Interviewer: The target is a bacterial protein phosphatase: MEEKTIQPIAENLWWVIPDKLAGVRKPLAEELPELQTLGVRSIVSVMDDPSNLELYKQANLPHLWLPTKGGTPPSREQVQQLQDFIDAQNNQGNGVAIHCTSGRRRTGTAIAAYLIVSGFTYSDAMEKILSVNPEIDLREAQSKFLQDF

The starting nanobody, numbered sequentially along its chain, is: EVQLLESGGGEVQPGGSLRLSCAASGFTFSSYAMSWYRQAPGKQREWVSTIVRNGWARYAESVKGRFTISRDNAKNTLYLQMSSLRAEDTAVYYCAARDYRNIPPPPYFPSYMDYWGQGTLVTVKP

Here is the predicted structure of the unmutated complex.
């Protein structure tokens, strides 16, 4: 079971908007320097617990916590907070990585929401995401949130 | 031929209100992200607000809570309701449009827009 937890974070990281916005799994403490070298200068956690927030604080890494229960979508208010954070960080030249545990379902939902509020249709947002990470497979509640958005 | 025609500018007292309109033609209005920009004398044109296809809106920090962007896709018209106006809001206000698929990264540089209007002057008296 250990085999999947060892994937190098550089291979796991996926940029939906080059240098601006990426998805990734939950980083280990020792992986933070590598992420910064790869252009991740700020982090959003969408995990439903505060894991890693203290690590980001101690590393002086700008971060935002948007707690989201597994298998569920964020709230519309959380999407607004996400948009404000990504835009502010990108304006400063900082790439943003969004993570949950695996960097797939909640992360993919948050990224899709950001694209949609930036102007994409649901279909075009999902097409863009899947072109970069074909492993993305959202839960029904997450897809419905995005479609109704 | 694409046209964006702003109207509604004028002089107003501090604390007053104005409603700007932008009539659009020559493209599929409902498929475009619509924006307001403004340019004060001697300053660079700056982003004010954007409203996307589904009505989601975002605002520059300097206008949050005071300005409301809206669109009427049936009338091909973009609006900006301005309230609690201040002297620093004095500017020429421009309507701009961008295809929804060409999302610009922040900051929202004017060069990212596909189409521009001629502008309408808003003057907030001292």
């Amino acid at each position: 079971m250990e085999e999947k937890t060892i994937q190098p974070i550089a291979e796991n990281l996926w940029w939906v908007i080059p240098d601006k916005l990426a998805g990734v799994r939950k980083p280990l403490a020792e992986e933070l320097p590598e992420l910064q070298t790869l252009g991740v200068r700020s982090i959003v956690s969408v995990m439903d617990d505060p894991s890693n927030l203290e690590l980001y604080k101690q590393a002086n890494l700008p971060h935002l916590w948007l707690p989201t229960k597994g298998g569920t979508p964020p709230s519309r208010e959380q999407v607004q907070q996400l948009q404000d954070f990504i835009d502010a960080q990108n304006n400063q030249g900082n790439g943003v990585a969004i993570h949950c545990t695996s960097g797939r379902r909640r992360t993919g939902t948050a990224i899709a929401a950001y694209l949609i509020v930036s102007g994409f249709t649901y279909s075009d947002a999902m097409e863009k995401i899947l072109s970069v990470n074909p492993e993305i497979d959202l839960r029904e509640a997450q897809s419905k949130f995005l479609q109704d958005f | 031929e694409v046209q964006l025609l702003e109207s509604g500018g004028g002089e107003v007292q501090p604390g007053g209100s104005l409603r700007l309109s932008c009539a659009a033609s020559g493209f599929t209005f409902s498929s475009y992200a619509m924006s307001w920009y403004r340019q004060a004398p001697g300053k660079q044109r700056e982003w004010v607000s954007t409203i996307v296809r589904n009505g989601w809106a975002r605002y520059a920090e300097s206008v949050k809570g005071r300005f409301t962007i809206s669109r009427d896709n049936a009338k091909n018209t973009l609006y900006l309701q301005m309230s609690s106006l201040r002297a620093e809001d004095t500017a020429v206000y421009y309507c701009a449009a961008r295809d929804y698929r060409n999302i610009p990264p922040p900051p929202y540089f004017p060069s990212y827009m596909d189409y521009w209007g001629q502008g309408t002057l808003v003057t907030v008296k001292p």

Every structure and binding outcome here is predicted rather than measured.

What does Val52Ile do in the binder's CDR2?

Designer: It is predicted to be harmful. Val52 rests against the target's Val117, Ser118 and Gly119, and with isoleucine no reliable pose emerges. Possibly there is no room for an extra carbon. The start remains the working design.

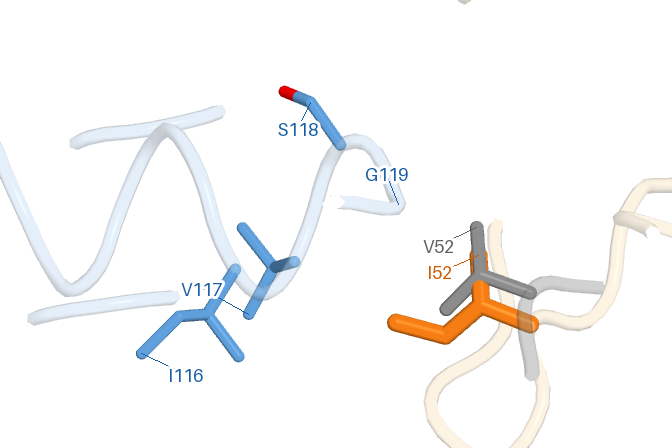
Val52Ile, with the old side chain gray, the new one orange, and target residues Ile116 to Gly119 blue. Each close-up shows one of several predicted models, with close polar atoms joined by dashes; only those that persist from model to model count as bonds in the text.

Interviewer: What about Trp56His in CDR2 with Pro106Asn in CDR3?

Designer: Predicted binding is much weaker. Trp56 covers the target's Val79, Gln80, Val117 and Phe149 and hydrogen-bonds to Gln83, while Pro106 lies against target Asp87 and Asn90. Smaller or more polar replacements may lose that packing, but the candidate's placement is uncertain and neither mutation can be singled out.

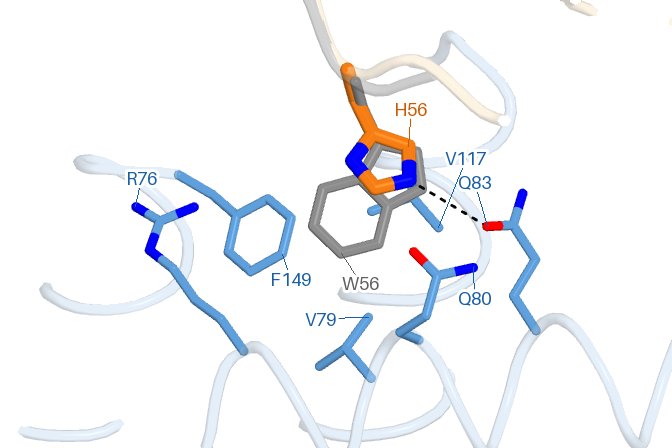
Trp56His, with target residues including Val79, Gln83, Val117 and Phe149.

Interviewer: And Val52Gly?

Designer: It is far inferior by the score, with no dependable pose. Glycine has no side chain to set against target residues 117 to 119, and it may also loosen the loop.

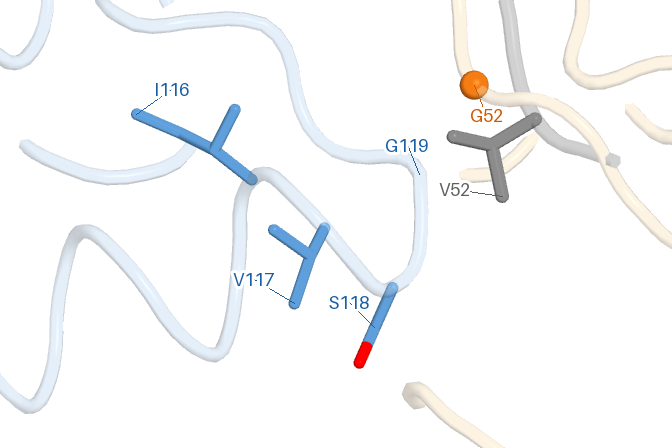
Val52Gly beside target Ile116, Val117, Ser118 and Gly119.

Interviewer: How does Trp56Phe fare with Tyr100Gly in CDR3?

Designer: The pair is predicted to be harmful. Phe56 keeps target Val117 and Phe149 but loses Val79 and Gln80, and it has no ring NH to bond with Gln83. Gly100 gives up tyrosine's packing against target residues 119 to 121 and its hydrogen bond to Asp124. The binder's Arg53 and Asn54 gain bonds to the target backbone, while its Val52 and Ile103 lose some packing.

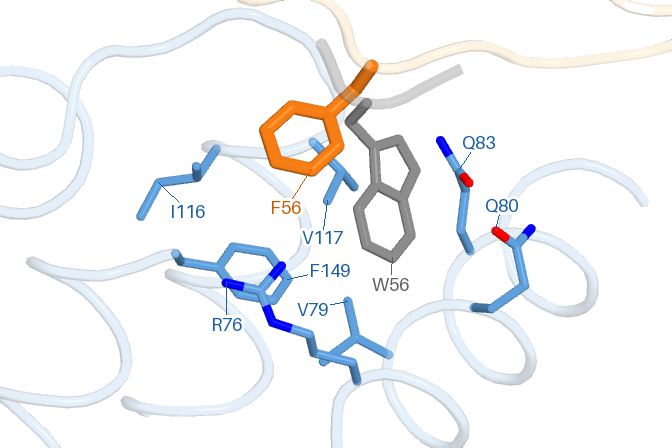
Trp56Phe, with target residues including Gln80, Gln83, Val117 and Phe149.

Interviewer: What happens with Val52Leu?

Designer: Predicted binding is much weaker, and no convincing complex forms. With glycine, isoleucine and leucine all behind valine, I infer that this spot favors a small, branched side chain.

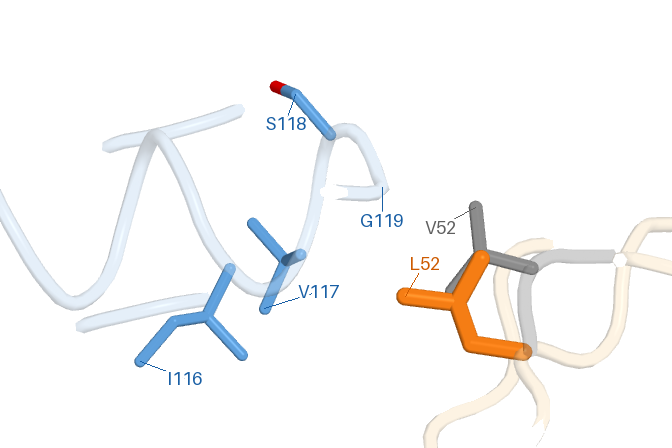
Val52Leu beside target Ile116 to Gly119.

Interviewer: And Pro107Ile, in CDR3?

Designer: It is far superior by the score and becomes the working design. Proline only grazes target Asn91, and isoleucine only grazes Asp87 and Asn91. Elsewhere, binder Arg58 trades a hydrogen bond to target Ser118 for a salt bridge with Asp84, and binder Ile103 reaches target Ile17. Removing proline's backbone constraint may let the interface settle differently.

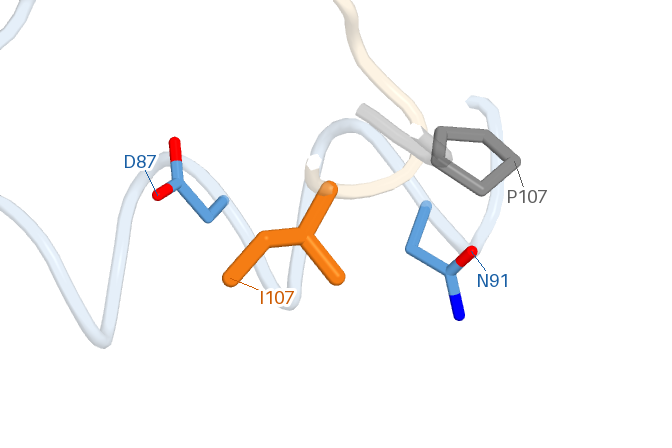
Pro107Ile with target Asp87 and Asn91.

Interviewer: What about Arg101Lys with Ile107Pro, both in CDR3?

Designer: Together they are predicted to be very harmful, so Ile107 stays. Arg101 brushes target Phe120, and lysine brushes both Phe120 and Asp124. Binder Arg58 loses its bridge to target Asp84 and returns to Ser118. That reversal suggests the proline is responsible, though this candidate doesn't isolate it.

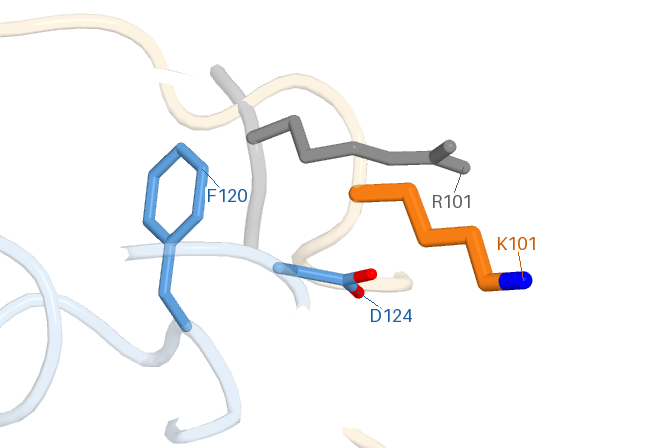
Arg101Lys with target Phe120 and Asp124.

Interviewer: How about Ala33Val in CDR1 with Tyr100Gly?

Designer: Predicted binding is stronger, and both join the working design. Ala33 has no lasting contact, whereas valine lightly meets target Ser118 and Gly119. Tyrosine's packing and its bond to target Asp124 go, but Gly100 makes a backbone-to-backbone hydrogen bond with target Phe120, perhaps because it can approach closely. That bond is absent when Tyr100Gly accompanies Trp56Phe, so context seems to matter, and the credit belongs to the pair.

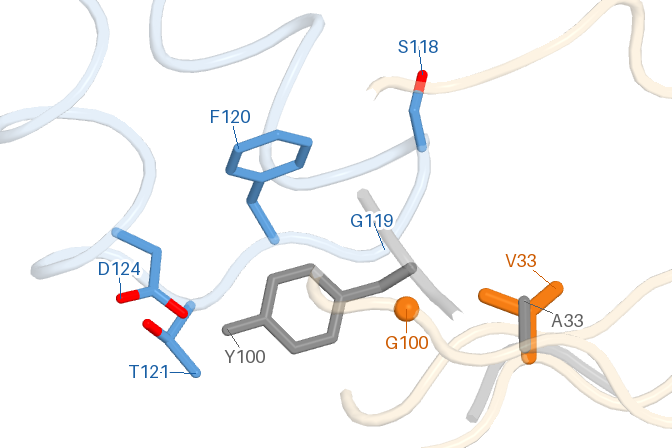
Tyr100Gly and Ala33Val with target Ser118 to Thr121 and Asp124.

Interviewer: What does Arg101Lys do alone?

Designer: It is predicted to be harmless, with about the same score, and the working design keeps arginine. Both positively charged side chains just skim target Phe120 and Asp124, which may be why they are interchangeable. This adds to the suspicion that proline causes the drop when the two are paired.

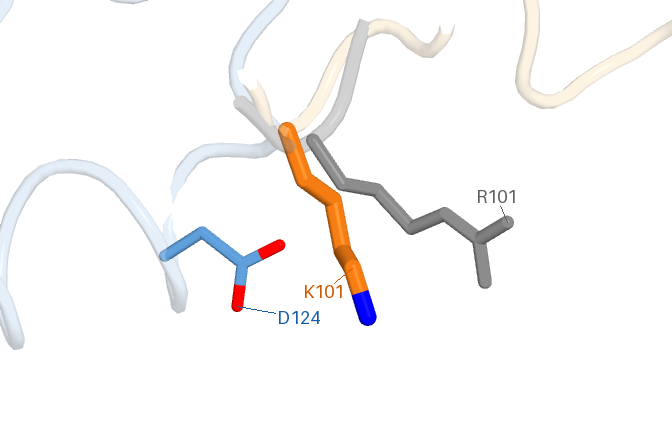
Arg101Lys with target Asp124.

Interviewer: And Asn54Tyr in CDR2 with Arg101Tyr?

Designer: That candidate is far inferior by the score and cannot be placed reliably. Asn54 hydrogen-bonds to the backbone of target Phe149, and Arg101 sits near the target's acidic Asp124. Bulky rings could break that bond or crowd either site, but their effects can't be separated.

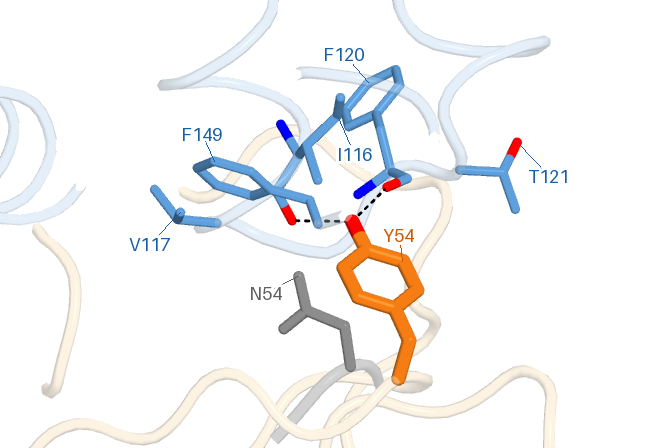
Asn54Tyr, with target residues including Ile116, Phe120 and Phe149.

Interviewer: What of Trp56Phe with Arg98Ala in CDR3?

Designer: Predicted binding is much weaker, with no trustworthy pose. In the working design, Trp56 also reaches target Arg76, and Arg98 hydrogen-bonds to the backbone of target Ser118. Phenylalanine offers less surface, and neither new side chain can donate a hydrogen bond, so both mutations may contribute.

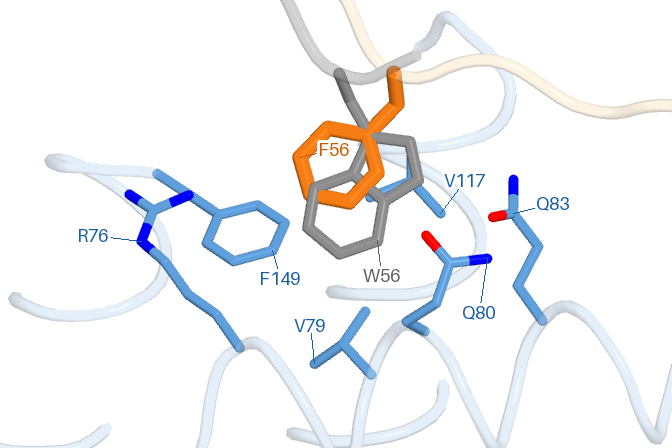
Trp56Phe, with target residues including Arg76, Val79, Gln83 and Phe149.

Interviewer: How do Arg101Lys, Ile107Pro and Phe109Asp do together in CDR3?

Designer: The combination is predicted to be helpful and becomes the working design. Lys101 keeps arginine's faint contacts, and position 107 shifts from grazing target Asp87 to grazing Asn91. Asp109 loses phenylalanine's slight touch on that same Asn91, while binder Asn54 gains packing against target Phe149. These contacts don't really explain the gain. Earlier candidates make Asp109 a plausible source, but it isn't tested alone.

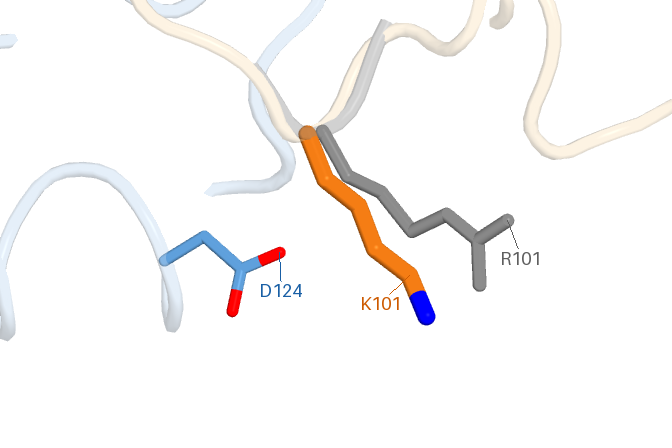
Arg101Lys shown beside target Asp124.

Interviewer: And Trp56Glu?

Designer: It is predicted to be very harmful, leaving no credible pose. Tryptophan spreads across a patch that includes the target's hydrophobic Val79, Val117 and Phe149. Glutamate probably covers too little of it, and burying a charge there would be costly.

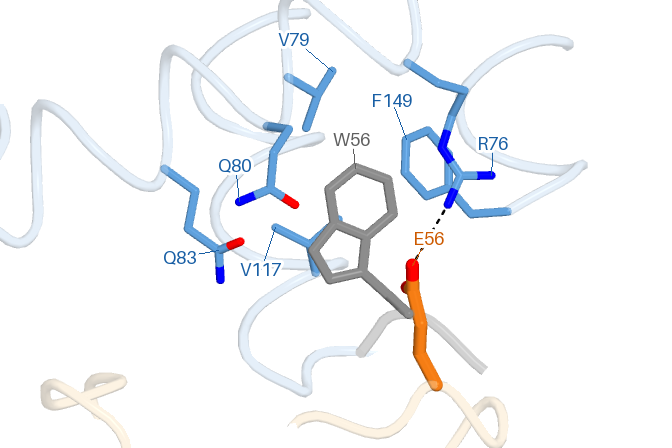
Trp56Glu, with target residues including Val79, Val117 and Phe149.

Interviewer: What does Pro107Lys do?

Designer: Predicted binding is stronger, and lysine enters the working design. Where proline hardly reaches target Asn91, lysine lies against it and hydrogen-bonds to it through its own backbone. Proline has no backbone NH, so the gain may owe more to the backbone than to the added charge.

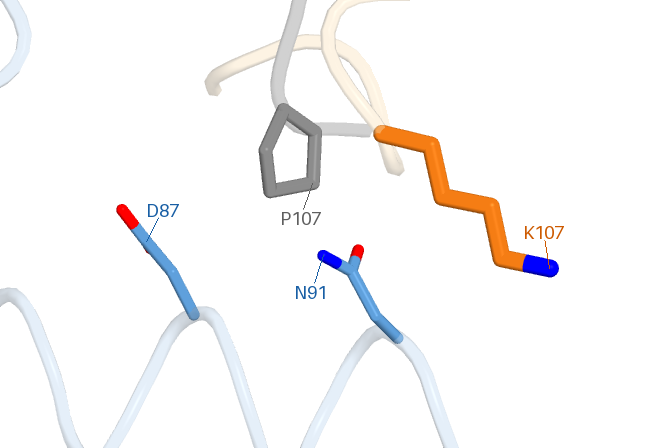
Pro107Lys with target Asp87 and Asn91.

Interviewer: What about Arg58His in CDR2 with Lys101Ile?

Designer: It is far inferior by the score, and its pose is uncertain. Arg58 rests on target Gln83 and forms salt bridges with Asp84 and Asp87, while Lys101 now lies against target Asp124. Histidine is shorter and mostly neutral, and isoleucine is nonpolar, so losing positive charge at either acidic site could explain the drop.

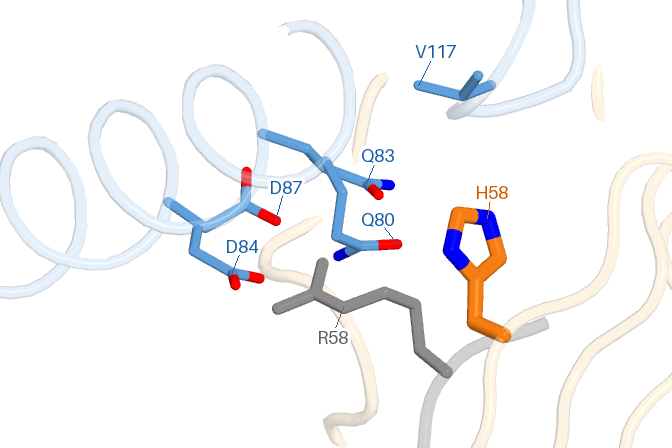
Arg58His, with target residues including Gln83, Asp84 and Asp87.

Interviewer: Which design comes out best overall?

Designer: The one carrying Ala33Val, Tyr100Gly, Arg101Lys, Pro107Lys and Phe109Asp. Its predicted binding is much stronger than the start's, and its interface is modelled with confidence.

Its sequence is: EVQLLESGGGEVQPGGSLRLSCAASGFTFSSYVMSWYRQAPGKQREWVSTIVRNGWARYAESVKGRFTISRDNAKNTLYLQMSSLRAEDTAVYYCAARDGKNIPPPKYDPSYMDYWGQGTLVTVKP

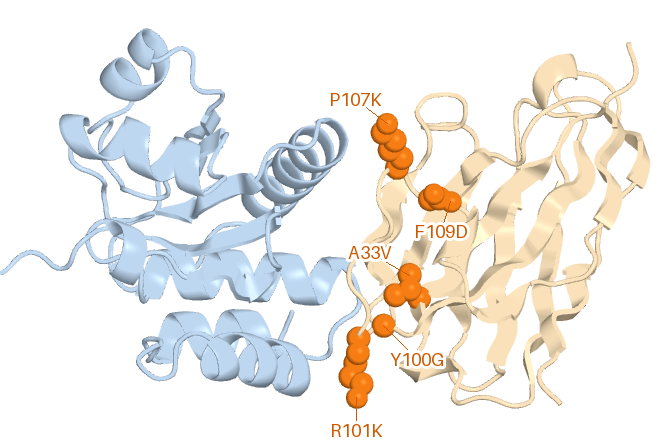
The whole final complex, with the target pale blue, the binder pale orange and side chains that differ from the start as orange spheres.

Interviewer: So what does this target want from a binder?

Designer: In CDR2, the predictions favor a compact valine at 52 against target residues 117 to 119, a broad tryptophan at 56 that covers the hydrophobic patch and bonds to target Gln83, and an arginine at 58 spanning target Asp84 and Asp87.

They also favor hydrogen bonds to the target backbone: binder Asn54 to Phe149, binder Arg98 to Ser118, and binder Gly100, accompanied by Val33, to Phe120. The evidence for these, and for Arg58, comes from combined mutations. Arginine or lysine serves at binder position 101, and at 107 both isoleucine and lysine beat proline as single mutations.

The changes to avoid, on these predictions, are enlarging or removing the side chain at 52, shrinking or charging the one at 56, and stripping the positive charges that face the target's aspartates.